The target is a phosphoesterase from Halovenus, possibly a single domain of the full protein.

Target sequence: MLVVLSDTHSQGEMRLTETVADAIDSATVVVHAGDFTTAETLRNFERRAEKLVAVSGNSDSRTVTERLPTTRTFGFGGRQFVVTHGHRHDRTSLSLLARQEGADVAIVGHTHRAEIDHVGETVVVNGGSHADPRGGEPTFAVIEQTGANLRVTIQTAEGHTRERELL

Starting binder: MKDKELKYETENVALSVSKKGDTIRFKAENKKTGEGINFIIDTENGLSVLEYQKERLKEEYKKAKSENEAEYAKESAELIEKFLKEIKQ

Every structure and outcome here is a computed prediction, and none has been measured in the lab.

We begin with four substitutions in the binder: R25N, N38L, F39I and N45Y. The predicted grip on the target loosens sharply, and we keep the starting design. There, the binder's Arg25 forms a salt bridge with the target's Glu101, and its Asn38 hydrogen-bonds to that same glutamate while resting on Thr73. Binder Phe39 lies against target Pro69 and Arg72, and binder Asn45 only grazes the surface. The variant has no reliable placement, so we can't read its contacts or single out a culprit.

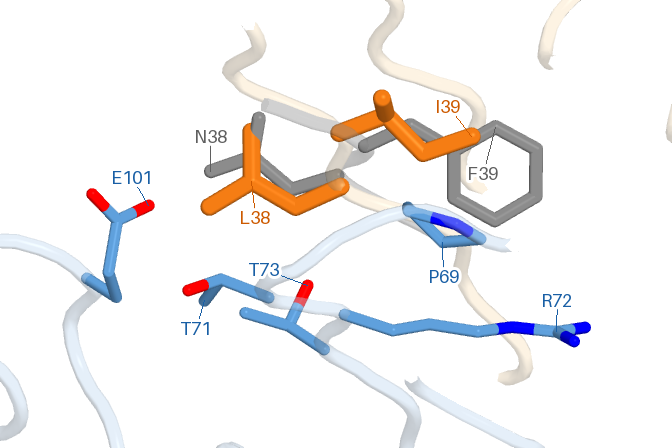
N38L and F39I on the earlier design's pose, with old side chains gray, new ones orange, and target Pro69, Thr71, Arg72, Thr73 and Glu101 blue. Dashes in these pictures mark polar contacts in a single prediction; only those that persist from model to model count as bonds in the text.

Trial 2 makes A73Y, in the binder's second helix. The computed verdict is beneficial, and this becomes the running best. Neither alanine nor tyrosine keeps steady contact with the target, so the contacts don't explain the gain.

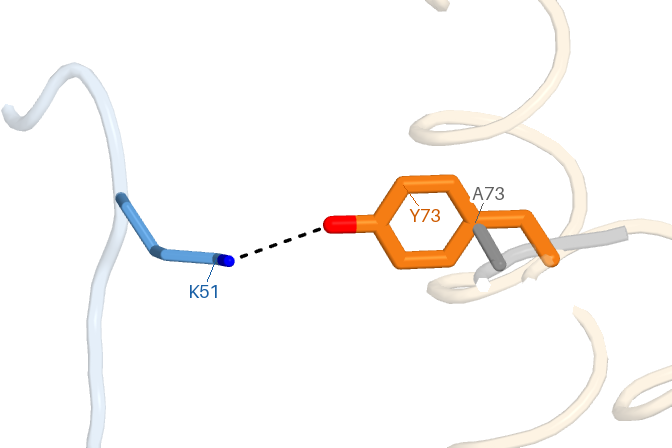
A73Y, shown with the target's Lys51.

Trial 3 combines N38W, F39Y, D42N and Y52Q. For this binder, the set is predicted to hinder binding badly, and we drop it. In the running best, the binder's Asn38 pairs backbone to backbone with target Thr73, and its Tyr52, in the first helix, hydrogen-bonds to target Glu46 and leans on Arg67. Binder Asp42 just brushes target Arg88. Again, no trustworthy pose emerges. Larger rings at 38 and 39 might crowd the interface, and glutamine lacks tyrosine's broad face, but we can't separate these possibilities.

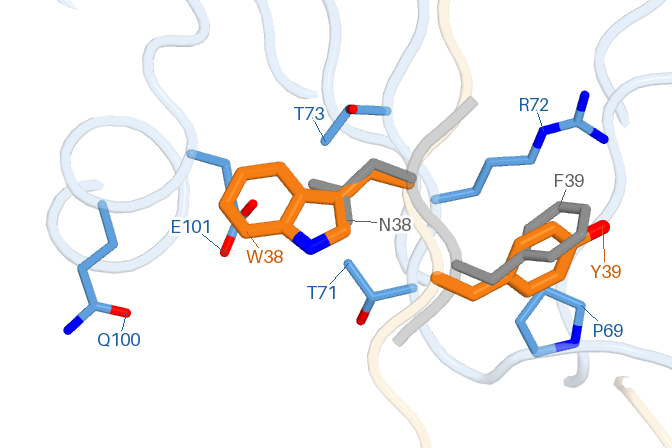
N38W and F39Y on the earlier pose, near target Pro69, Thr71, Arg72, Thr73 and Glu101.

Trial 4 pairs N38G with R56F. The modelled grip neither tightens nor loosens, so the running best stands. Glycine, on the binder's fourth strand, gives up the side-chain bonds to target Thr73 and Glu101 but keeps the backbone pairing with Thr73. On the first helix, phenylalanine still rests against target Glu46, without arginine's salt bridge. Either those side-chain bonds matter little, or new ones compensate, such as a backbone link from binder Gly36 to target Gly75.

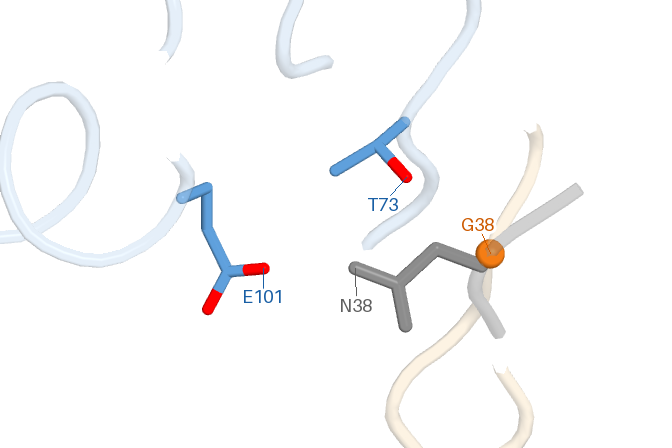
N38G, beside the target's Thr73 and Glu101.

Trial 5 pairs N38G with R56E. The predicted verdict is favorable, and both substitutions go forward. The binder's Gly38 behaves as before, while its Glu56 puts a negative charge near the target's Glu46, which we would normally expect to repel. Elsewhere, binder Asp42 and Asn45 gain hydrogen bonds to target Thr70 and Thr65, and binder Gln53 settles against target Pro69. Only position 56 differs from trial 4, so glutamate outdoes phenylalanine here, perhaps through those small shifts.

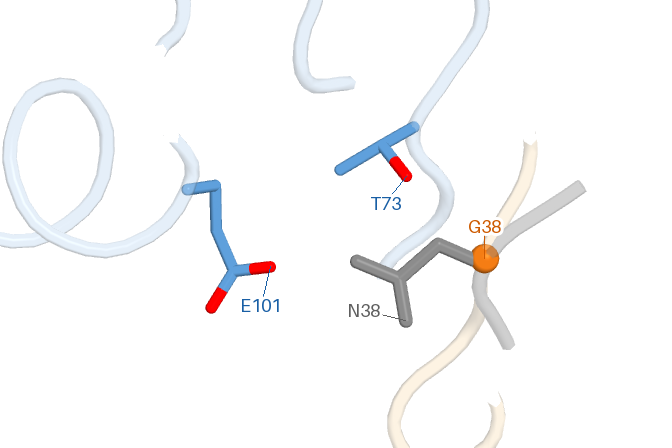
N38G, with target Thr73 and Glu101 alongside.

Trial 6 is Q53E, in the first helix. For this binder, it is expected to hinder binding, and glutamine stays. The binder's Gln53 hydrogen-bonds to the backbone of target Arg67 and to Arg72, and lies against Pro69. Glutamate makes a salt bridge with Arg72 but loses the other contacts. An amide can donate a hydrogen bond to a backbone carbonyl and a carboxylate cannot, which may be why the salt bridge is a poor trade.

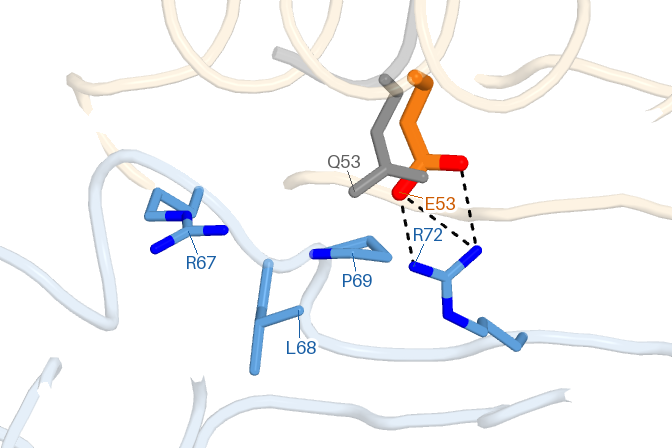
Q53E, among target Arg67, Leu68, Pro69 and Arg72.

Trial 7 makes F39M and Q53E together. The predicted grip loosens a great deal, and neither is kept. The binder's Met39 touches target Pro69 but not Arg72, and its Glu53 now hardly reaches Arg72 either. Both of that arginine's partners have slipped, which could explain a larger loss than Q53E causes alone.

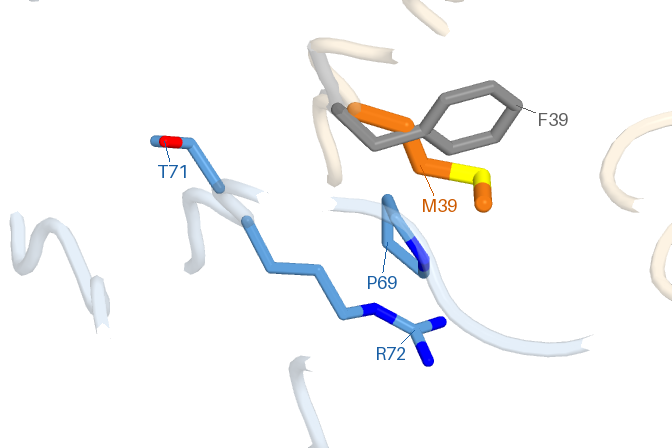
F39M, facing target Pro69, Thr71 and Arg72.

Trial 8 takes F39M by itself. The computed verdict is inconsequential, and the running best is unchanged. With binder Gln53 in place, methionine covers both Pro69 and Arg72 on the target, as phenylalanine does. A long, flexible, nonpolar side chain can apparently stand in for the ring, though its fit seems to depend on its neighbors.

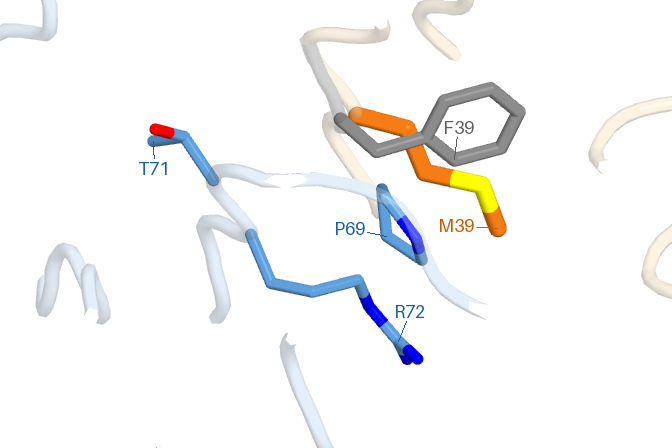
F39M, with the target's Pro69, Thr71 and Arg72.

Trial 9 is Y52E. For this binder, the substitution is predicted to hinder binding severely, so tyrosine remains. Glutamate still lies against target Arg67 and adds a salt bridge to it, but the hydrogen bond to target Glu46 is gone, as is binder Gln53's bond to the Arg67 backbone. Tyrosine probably suits a spot between opposite charges: its ring rests on the arginine while its hydroxyl donates to the glutamate.

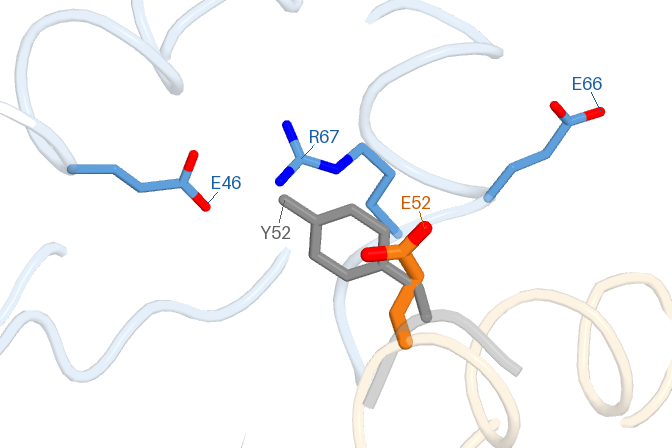
Y52E, near target Glu46, Glu66 and Arg67.

Trial 10 is F39N. The modelled grip loosens, and we set it aside. Asparagine reaches target Pro69 but not Arg72, and binder Gln53 loses its contacts with target Arg67, Pro69 and Arg72. Compared with phenylalanine or methionine, a short polar side chain seems unable to fill this patch or support the nearby helix.

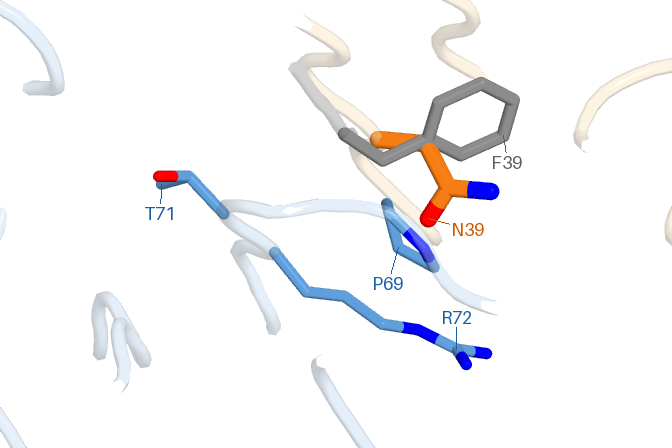
F39N, opposite target Pro69, Thr71 and Arg72.

Trial 11 brings T23E, G38S, Y52N and Q53Y. The predicted verdict is strongly detrimental, and none is carried forward. Binder position 23 stays clear of the target, while Ser38 keeps the backbone pairing and adds hydrogen bonds to target Thr73 and Glu101. On the binder's helix, though, Asn52 only skims target Glu66 and Arg67, and Tyr53 finds no lasting partner. Those helix losses are the likeliest cause, although this trial doesn't isolate them.

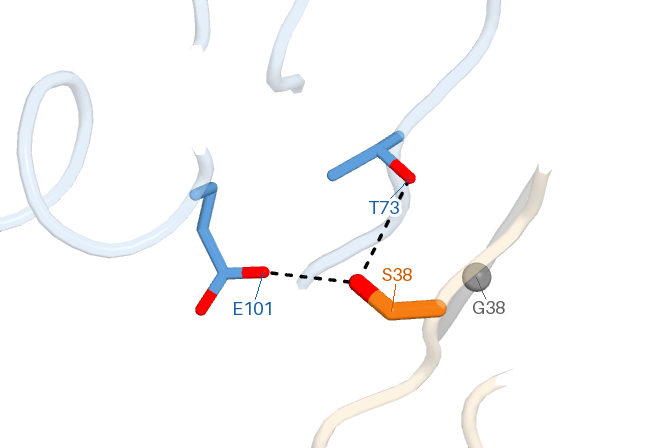
G38S, next to target Thr73 and Glu101.

Trial 12 makes E29D, G38N, E56R and Y72F. For this binder, the combination is expected to hinder binding greatly, and we discard it. The binder docks differently, with its Asn38 pairing with target Thr70 and Thr71 instead of Thr73. Its Asp29 comes close to the like charge of target Glu101, and its residues 56 and 72 make no steady contact. Asn38 and Arg56 both belonged to the original pose, so their return alone is unlikely to explain the shift.

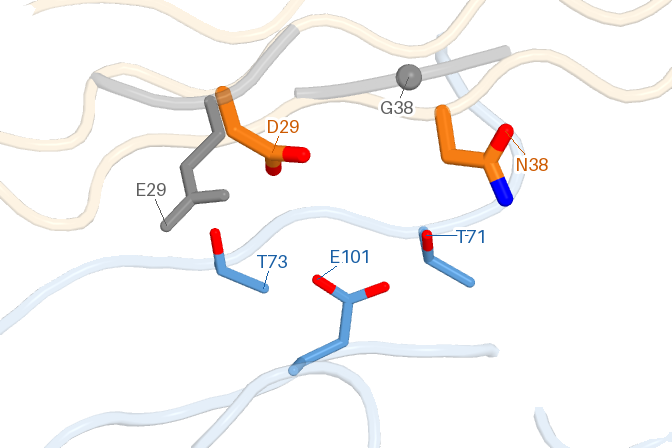
G38N and E29D, with the old binder laid onto the new pose, near target Thr71, Thr73 and Glu101.

Trial 13 combines F39M, E56Y, E60L and Y61E. The predicted grip tightens, and all four enter the running best. The binder's Met39 keeps target Pro69 and Arg72 covered. Its Tyr56 replaces the like-charge encounter with packing against target Glu46 and a hydrogen bond to the backbone of target Leu52. Binder Leu60 trades a salt bridge to target Lys51 for nonpolar contact, while binder Glu35 picks up a salt bridge to that lysine. Position 61 makes no steady contact before or after. Since F39M alone was neutral, we might suspect 56 and 60, but the credit belongs to the set.

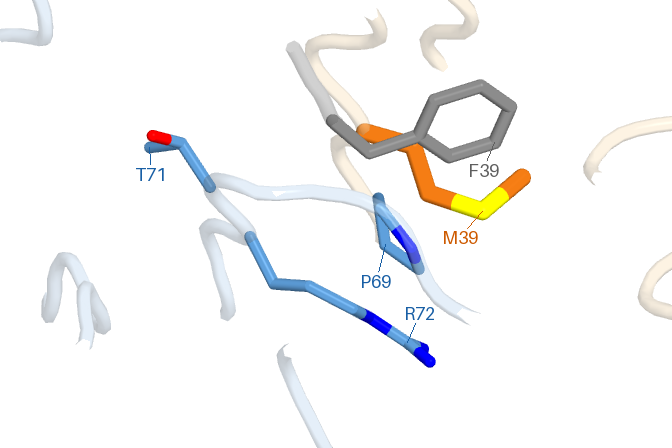
F39M, against target Pro69, Thr71 and Arg72.

Trial 14 makes Y56D and L60A. The computed verdict is detrimental, so binder Tyr56 and Leu60 stay. Aspartate gives up tyrosine's packing and backbone bond, and brings negative charge near target Glu46. Alanine no longer reaches target Lys51. Glutamate at 56 was part of an improvement in trial 5, so lost contact area may be a better explanation than charge alone.

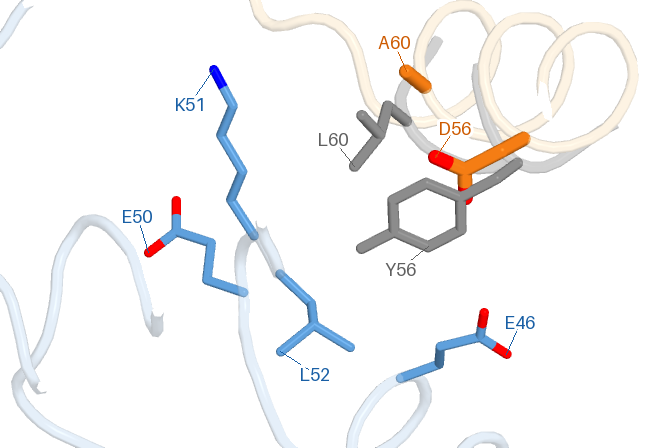
Y56D and L60A, with target Glu46, Glu50, Lys51 and Leu52.

Trial 15 pairs I40P with D42E, both on the fourth strand. For this binder, they are predicted to hinder binding, and neither is kept. The binder's Ile40 makes backbone hydrogen bonds with target Thr70 and Thr71, and its side chain rests on Thr71 and Glu101. Proline, which has no backbone amide hydrogen, loses that pairing and scarcely meets the target. Binder Glu42 also loses aspartate's salt bridge to target Arg88. Either could contribute, though the broken strand pairing looks more serious.

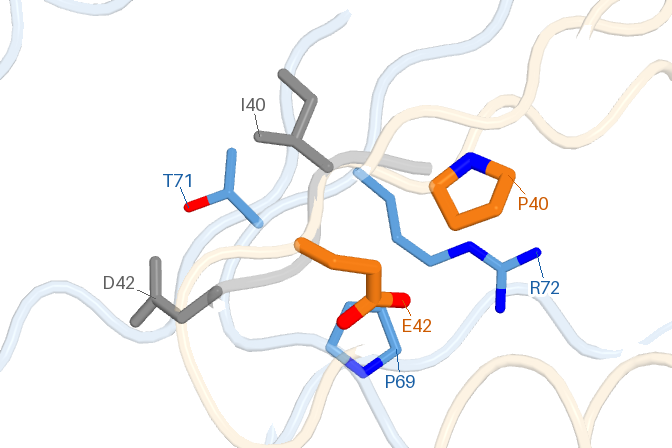
I40P and D42E, with the old binder laid onto the new pose, near target Pro69, Thr71 and Arg72.

Trial 16 makes E35D, G36N, D42S and N45S. The modelled grip loosens, and the running best holds. The binder's Asp35 retains the salt bridge to target Lys51, and its Asn36 gains contacts with target Phe74, Gly75 and Gln80. But the two serines give up target Arg88 and Glu66, and binder Ile40 loses its backbone bonds to target Thr70. Gains at one end of the strand apparently fail to cover losses at the other.

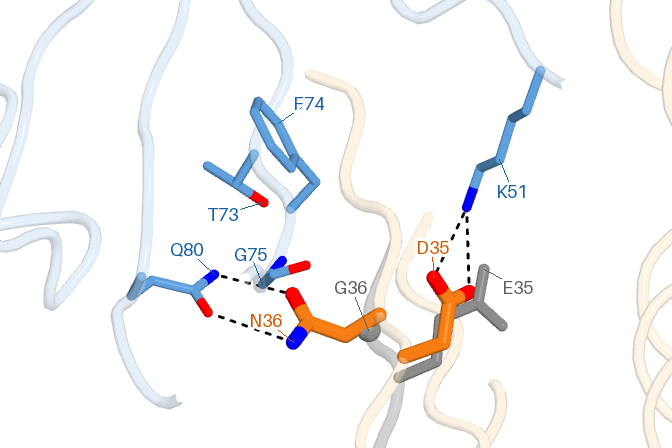
G36N and E35D, near target Lys51, Thr73, Phe74, Gly75 and Gln80.

Trial 17 is K88R, near the binder's C-terminus. The predicted effect is negligible, and lysine stays. Neither side chain holds a contact with the target. The salt bridge from binder Asp42 to target Arg88 disappears at no evident cost, suggesting that it is dispensable.

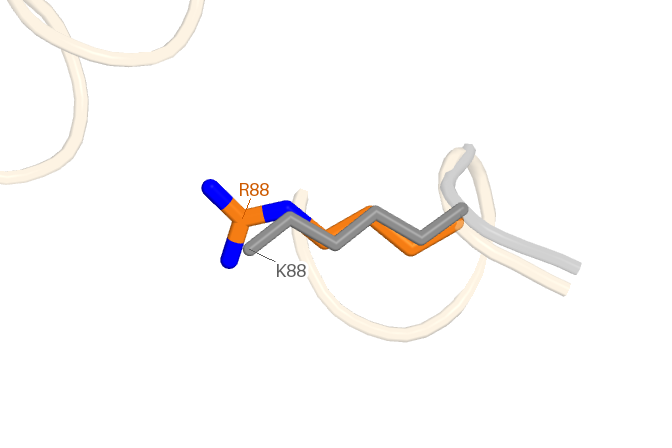
K88R, with no target residue close enough to draw.

Trial 18 pairs R25K with Q53K. For this binder, the pair is expected to hinder binding heavily, and we reject it. No dependable pose is found. Lysine at binder position 25 keeps the charge but may not reproduce arginine's bridge to target Glu101. At 53, it would put positive charge beside target Arg67 and Arg72, where glutamine makes hydrogen bonds. Both explanations remain conjecture.

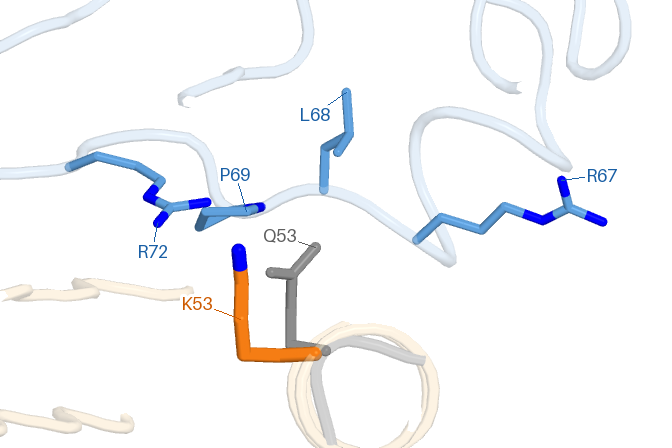
Q53K on the earlier pose, among target Arg67, Leu68, Pro69 and Arg72.

The best design overall is therefore the one from trial 13, carrying N38G, F39M, R56Y, E60L, Y61E and A73Y. It is predicted to bind far better than the start, with a confidently modelled interface.

Final binder: MKDKELKYETENVALSVSKKGDTIRFKAENKKTGEGIGMIIDTENGLSVLEYQKEYLKELEKKAKSENEAEYYKESAELIEKFLKEIKQ

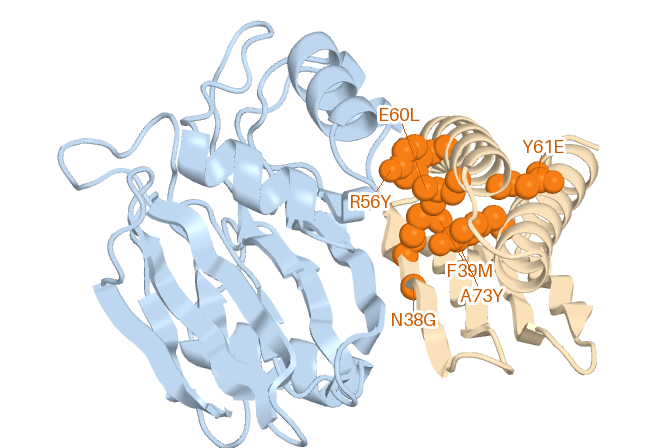
The final complex, with the target pale blue, the binder pale orange, and side chains that differ from the start as orange spheres.

So what does this target want? The predictions favor a binder strand that pairs with the target's Thr70, Thr71 and Thr73, through binder positions 38 and 40. Glycine is enough at 38, while 40 should keep its backbone hydrogen, as isoleucine does. Position 39 wants a sizeable nonpolar side chain, phenylalanine or methionine, over target Pro69 and Arg72.

On the binder's helix, the predictions favor Tyr52 between target Glu46 and Arg67, and the neutral amide of Gln53 between Arg67 and Arg72. Tyr56 and Leu60, supported only in combination, extend the contact toward target Lys51. Binder Val49 lies along target Glu66 to Pro69 but was never varied. Binder Arg25 and Glu35 supply salt bridges to target Glu101 and Lys51, though neither was tested alone, and binder Tyr73 is favored for reasons the contacts don't reveal.

The predictions argue against proline in the pairing strand, a short polar residue at 39, and shrinking 56 and 60 together. They also warn against glutamate at 52 or 53: each gains a salt bridge to a target arginine, and each is predicted to bind worse than the neutral residue it replaces.